Reading the interface of a minibinder, mutant by mutant

The target is a gamma-glutamylcyclotransferase AIG2-like domain-containing protein from Pseudoalteromonas.

Target sequence: MADRDILNFAFGSNLTPARLLARLPAAQLLGTACLPGFTLGFRHLGQDGSAKCSIEPDDSAGACVHGVLYALTEQEVAQLDRIEGEGYQRQDVEVIRACGARITAHCYLTQHFHDDLLPFSWYLEHVLRGVQYHQFPASYQQLLAKQPCTLDLDYHRARRELSIHQ

Starting binder sequence: MRRRLRRKVEIELELGRDERGDPKVTVNAMFYRVDVDTGEEEYLGRALFEITPNPSPRVRRFKEHLLRAIRRFLEDPDEEEDR

The predicted pose of the binder on its target:
Amino acid sequence: MADRDILNFAFGSNLTPARLLARLPAAQLLGTACLPGFTLGFRHLGQDGSAKCSIEPDDSAGACVHGVLYALTEQEVAQLDRIEGEGYQRQDVEVIRACGARITAHCYLTQHFHDDLLPFSWYLEHVLRGVQYHQFPASYQQLLAKQPCTLDLDYHRARRELSIHQ
Amino acid sequence: MRRRLRRKVEIELELGRDERGDPKVTVNAMFYRVDVDTGEEEYLGRALFEITPNPSPRVRRFKEHLLRAIRRFLEDPDEEEDR
């Protein structure tokens, strides 16, 4: 019997539980956490050519990335590795839960950063709906609402992705 | 029955100032498909960015990307789809 005791820290589109659970139906959402000393950006090249979320070290005072913890089995971790793809590398990070507990979790870090990419607006919508659902700080939500983005000209993909928020 | 669809873009400009007090314009272009017979609109997404005086090369590239997206979106032919 596989134990579901491996933690994954999600900070991007998987903040929206429906999106992660469509891919990993048995994954268990444990709650919110923050990753201090990092900042969120959109500098990861996705397989569709658009920007996806990235995090990187930031020694500014108060820098942190807000996210959520999912409990996974080893099999689910292997599946998530395939879904996230070769552009990310899974590493351990130390996050702080809402209760104040420090815990080690897996996190997908960008290997090669790009500056000239825009996220598709449907991708940003997944992130924004996630931060709203989890009630992350208003200043965090406001910054993300102003994130530059562009239209996905694959209209079928855009419609499909947006439909999960209906 | 097949429905005919046309494309629509709404562009919203918000004038303001950045944290340094310099003027800025937020551009929010929203993209839709519209059923020609019923007028029903389907939101497909948006392009969003800010313009300031003397924008950086990166901001200028975002503006160019938006204009390209608008052109392509409006230049595609009207479409039909089954209901």

All structures and binding outcomes here are computer predictions, not measurements.

The first mutant combines R7Y and R61A. Binder Arg7 only grazes target Tyr155, while Arg61, on the binder's helix, forms a salt bridge with target Asp116. How does binding respond? It is predicted to weaken, so the starting design remains the running best. Tyr7 stays just as peripheral, and Ala61 has no lasting contact. The lost charge pair is the likeliest cause, although the edits are not tested separately.

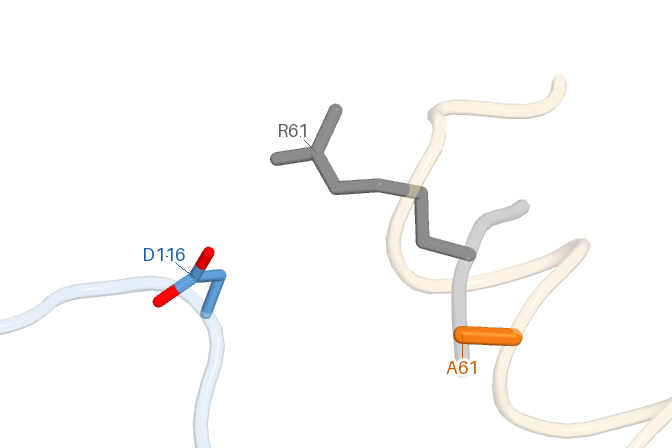
R61A beside target Asp116, with the old side chain in gray, the new one in orange and target residues in blue. Each close-up shows one of several predicted models, with close polar atoms joined by dashes; some don't hold up in repeat predictions, and the text doesn't count them.

Binder Arg46, on a strand, makes a backbone hydrogen bond to target Ser121 and rests against target Cys149. Does R46L improve on the running best? No, predicted binding declines. Leucine keeps both interactions, so the contacts do not explain the drop.

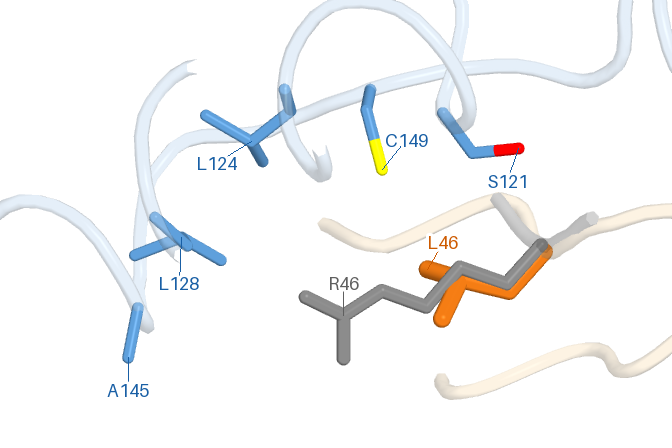
R46L among target Ser121, Leu124, Leu128, Ala145 and Cys149.

R46M replaces that same arginine, alongside R72Y at a helix position that touches target Leu153. Is this mutant affinity-enhancing, affinity-reducing or neutral? It is predicted to reduce affinity sharply. The binder can no longer be placed reliably on the target, leaving no contacts to interpret and no way to divide the blame.

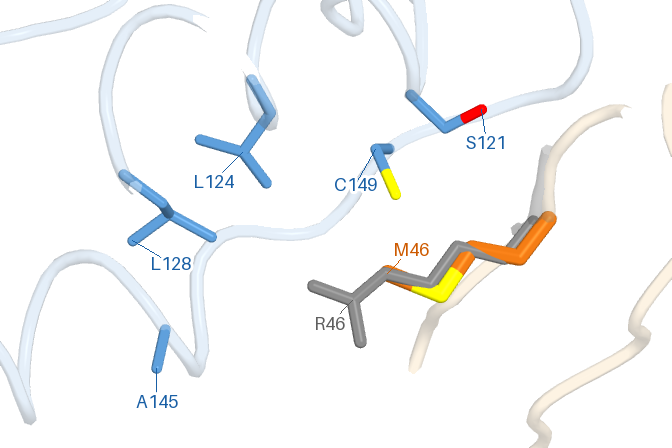
R46M with target Ser121, Cys149 and nearby helix residues.

Next, R46W puts a bulky ring beside target Ser121 and Cys149, and F73M removes a binder ring that lies against target Leu151 and Tyr155. Does the pair improve recognition? No, modelled recognition is far worse, again without a trustworthy bound arrangement. Crowding by tryptophan or loss of the phenylalanine's packing could be responsible.

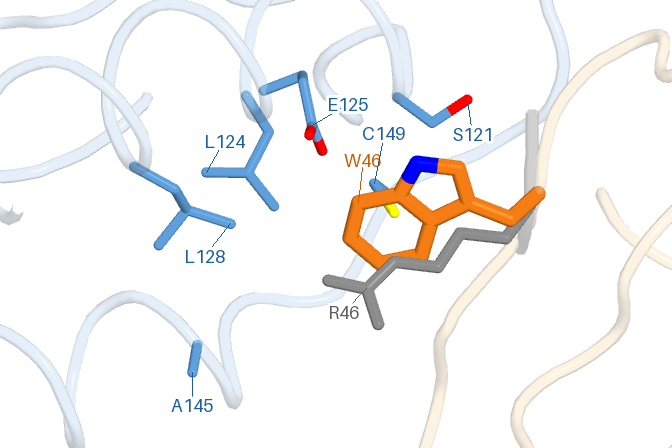
R46W among target Ser121, Leu124, Glu125, Leu128, Ala145 and Cys149.

Binder Ala69, on the helix, just brushes target Thr150 and Leu153, and binder Asp76, in a loop, hardly reaches target Tyr155. Are A69I and D76L likely to hurt the interaction? No, they are predicted to help, and both enter the running best. Ile69 settles against Leu153 and Leu76 against Tyr155. Binder Glu79 also meets and hydrogen-bonds to that tyrosine, while binder Phe73 loses touch with it. Larger nonpolar side chains plausibly cover this patch better, though neither edit can claim the gain alone.

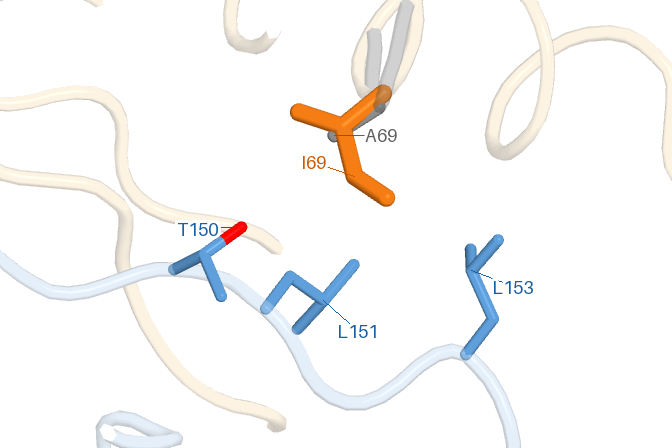
A69I beside target Thr150, Leu151 and Leu153.

Binder Arg33 lies against target Tyr155 and Arg159, bringing positive charges together. Binder Leu48 touches target Lys146 and pairs its backbone with that of target Cys149. What do R33F and L48A do to binding? Computed binding improves, and both are carried forward. Phe33 keeps the same neighbours without the charge, while Ala48 keeps the backbone hydrogen bond but gives up Lys146. Relief of repulsion is a reasonable inference, although the edits arrive together.

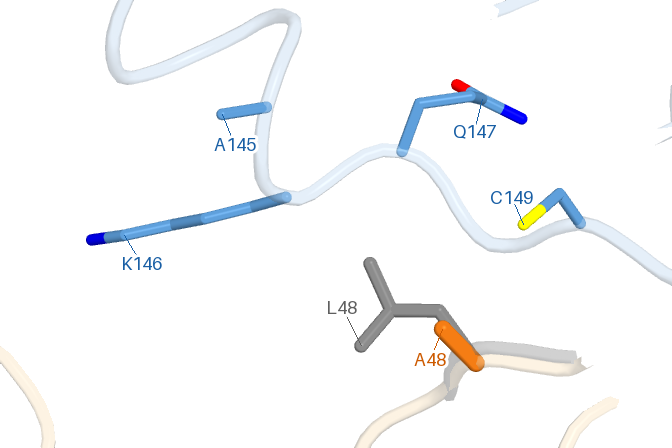
L48A near target Ala145, Lys146, Gln147 and Cys149.

F33L now exchanges the binder ring beside target Tyr155 and Arg159, and E80L replaces a glutamate salt-bridged to that arginine. Compared with the running best, is binding better? No, it is expected to decline. Leu33 has no stable partner, and Leu80 leans on Tyr155 in place of the salt bridge. Poorer engagement of Arg159 through either edit may account for the loss.

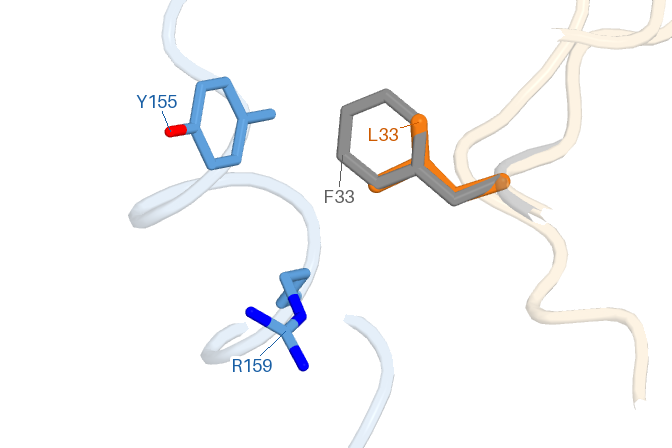
F33L beside target Tyr155 and Arg159.

In the running best, binder Ile69 nestles against target Leu151 and Leu153. How would you classify I69W? It is strongly affinity-reducing in the prediction. Trp69 touches target Thr150 and Leu153 but not Leu151. Binder His65 also loses its hydrogen bond to Thr150, and binder Leu44 parts from target Tyr155. The ring seems too large to fit without disturbing the surrounding interface.

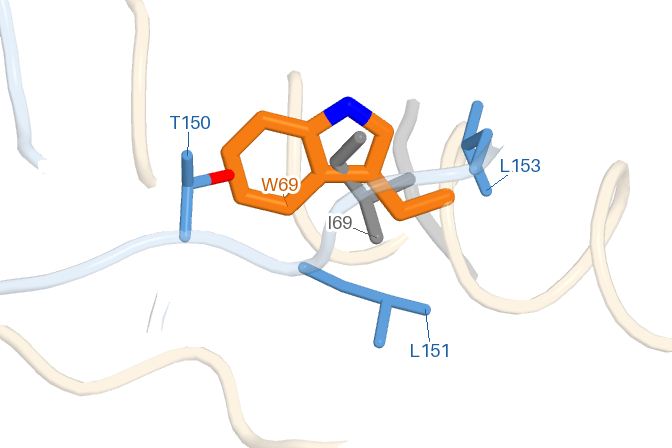
I69W with target Thr150, Leu151 and Leu153.

R46L returns at the binder position facing target Ser121, Cys149 and Leu151, this time with H65D, which replaces the histidine bonded to target Thr150. Do they confer better recognition? No, predicted recognition worsens. Leu46 retains the Ser121 bond and Cys149 contact but loses a backbone pairing with Leu151, and Asp65 makes no consistent contact. Since R46L alone is unfavorable in the starting design, the share due to H65D is uncertain.

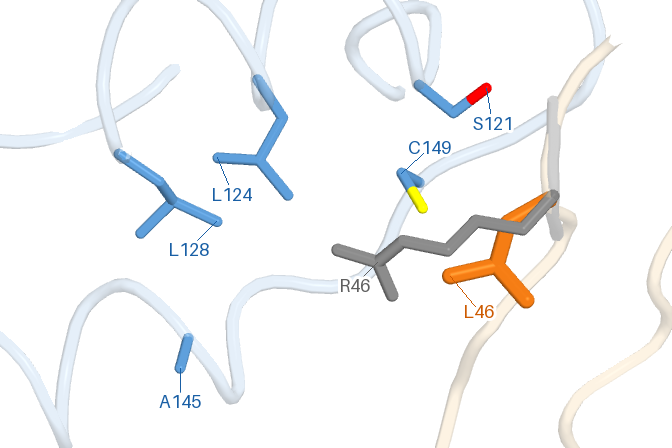
R46L shown with target Ser121, Leu124, Leu128, Ala145 and Cys149.

Binder Leu66 sits on the helix with no regular contact with the target. Is L66N likely to do harm? No, it is expected to strengthen binding, and it joins the running best. Asn66 hydrogen-bonds to the backbone of target Cys149 and to target Thr150, against which it also rests. Elsewhere, binder Phe62 reaches target Asp116 and Leu117 and binder Glu81 pairs with target Arg159, though some strand contacts lapse. This edit stands alone and earns the credit, probably because an amide can satisfy polar groups on the target loop that leucine cannot.

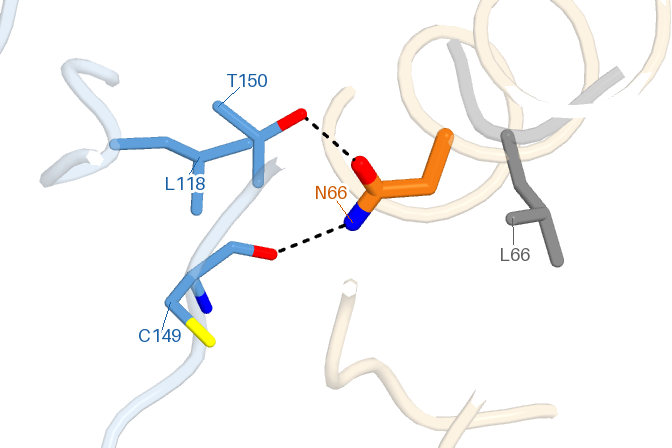
L66N beside target Leu118, Cys149 and Thr150.

Binder Arg46 still meets target Ser121 and Cys149, and binder Ile69 covers target Leu151 and Leu153. How would you characterise R46H with I69T? Predicted binding is essentially unchanged, so the running best stays. Both new residues keep those partners, and binder Arg72 and Phe73 gain contact with Leu153. Threonine's compact, branched shape may stand in for isoleucine, and histidine may preserve a useful polarity, though opposing effects could also cancel.

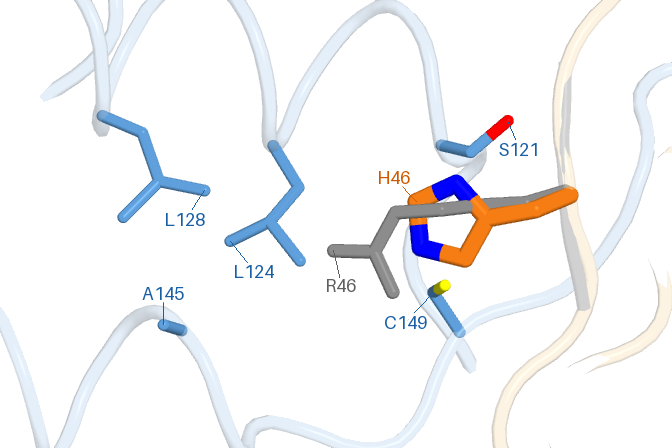
R46H among target Ser121, Leu124, Leu128, Ala145 and Cys149.

Binder Phe62 spreads across target Asp116, Leu117, Leu118 and Pro148, while binder His65 touches Leu118 and hydrogen-bonds to target Thr150. Does a mutant with F62R and H65R outdo the running best? No, modelled binding is on a par, and neither edit is kept. Arg62 holds on to Leu118 and Pro148, and Arg65 only to Leu118. Arginine's long hydrocarbon stem may supply enough packing, and the histidine's hydrogen bond appears dispensable here.

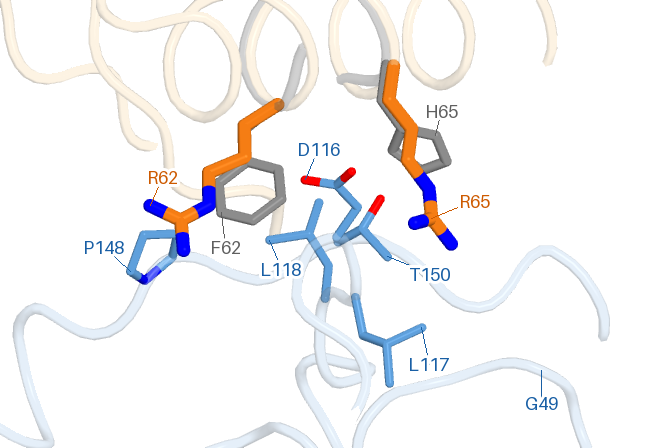
F62R and H65R with target Asp116, Leu117, Leu118, Pro148 and Thr150.

Binder Phe31 presses on target Leu151 from a strand, whereas binder Glu64 has no settled partner on the target. Do F31L and E64R raise affinity, lower it or leave it alone? They are predicted to lower it. Leu31 still reaches Leu151 and Arg64 remains unengaged, so the contacts offer no clear explanation. The smaller side chain or the charge reversal could be at fault.

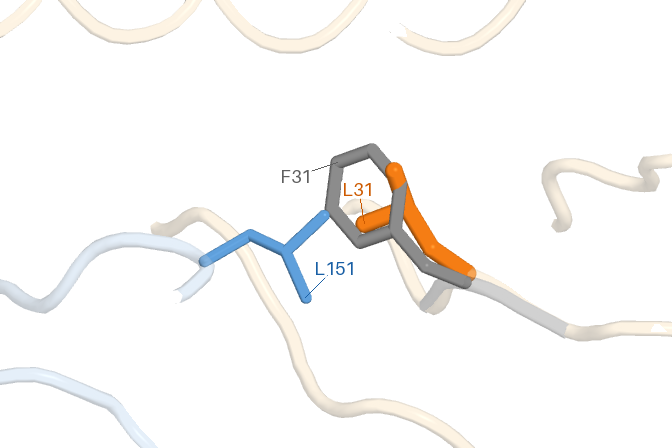
F31L next to target Leu151.

Binder Ala48 pairs backbones with target Cys149, and binder Glu81 forms a salt bridge with target Arg159. Do A48L and E81D improve recognition? No, computed recognition is about the same, and the running best stands. Leu48 keeps the backbone bond and regains target Lys146, while the shorter Asp81 loses the bridge. Each change may matter little, or one may offset the other.

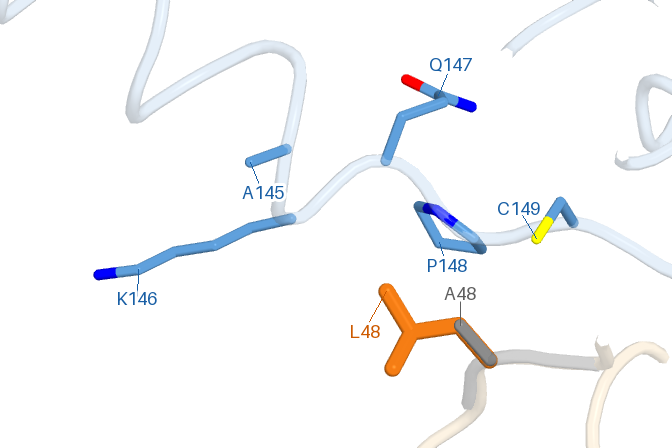
A48L alongside target Ala145, Lys146, Gln147, Pro148 and Cys149.

Binder Phe33 rests on target Tyr155 and Arg159, while binder Leu76 now lacks a persistent contact. Is F33L with L76D likely to hurt? No, the predicted interaction stays much the same, and the edits are not adopted. Leu33 and binder Leu44 both touch Arg159, and Asp76 skims Tyr155. A ring at position 33 therefore seems optional. That casts suspicion on E80L in the earlier pairing, although the backgrounds differ.

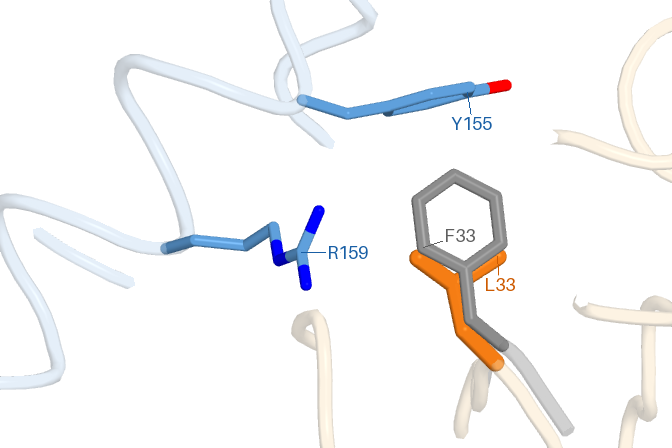
F33L shown with target Tyr155 and Arg159.

The best design overall carries R33F, L48A, L66N, A69I and D76L. Its interface is modelled with confidence, and its predicted binding is far better than that of the start.

Final binder sequence: MRRRLRRKVEIELELGRDERGDPKVTVNAMFYFVDVDTGEEEYLGRAAFEITPNPSPRVRRFKEHNLRIIRRFLELPDEEEDR

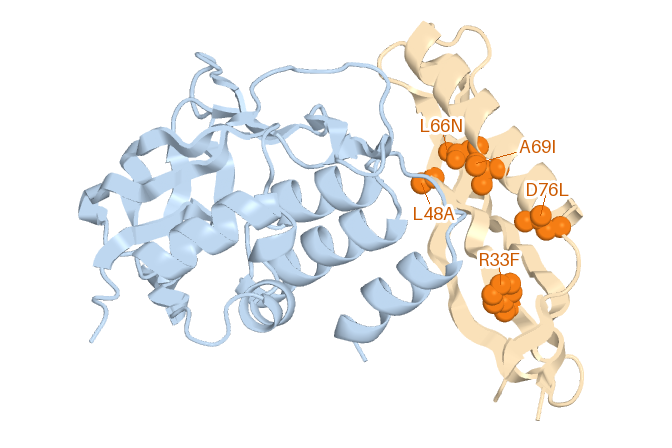
The whole final complex, with the target in pale blue, the binder in pale orange and side chains that differ from the start as orange spheres.

The predictions favor a binder that holds the target loop from Pro148 to Leu153 with both hydrogen bonds and nonpolar packing. On the binder, position 48 supplies backbone pairing with either alanine or leucine, and Asn66 supplies an amide for target Cys149 and Thr150. Binder Phe31, Phe73 and a compact branched residue at 69 cover target Leu151, with position 69 also reaching Leu153.

On one flank, binder Arg61 pairs with target Asp116, and long or ring-bearing side chains at 62 and 65 cover target Leu118. On the other, binder Glu79 bonds to target Tyr155, and the favored setting for target Arg159 is an uncharged residue at binder position 33 with glutamates such as Glu42 and Glu81 nearby.

Binder position 46 fares best with arginine or perhaps histidine. The predictions argue most directly against leucine there and tryptophan at 69. With less certainty, since those edits come in pairs, they also discourage methionine or tryptophan at 46 and the removal of binder Phe31, Arg61, Phe73 or Glu80.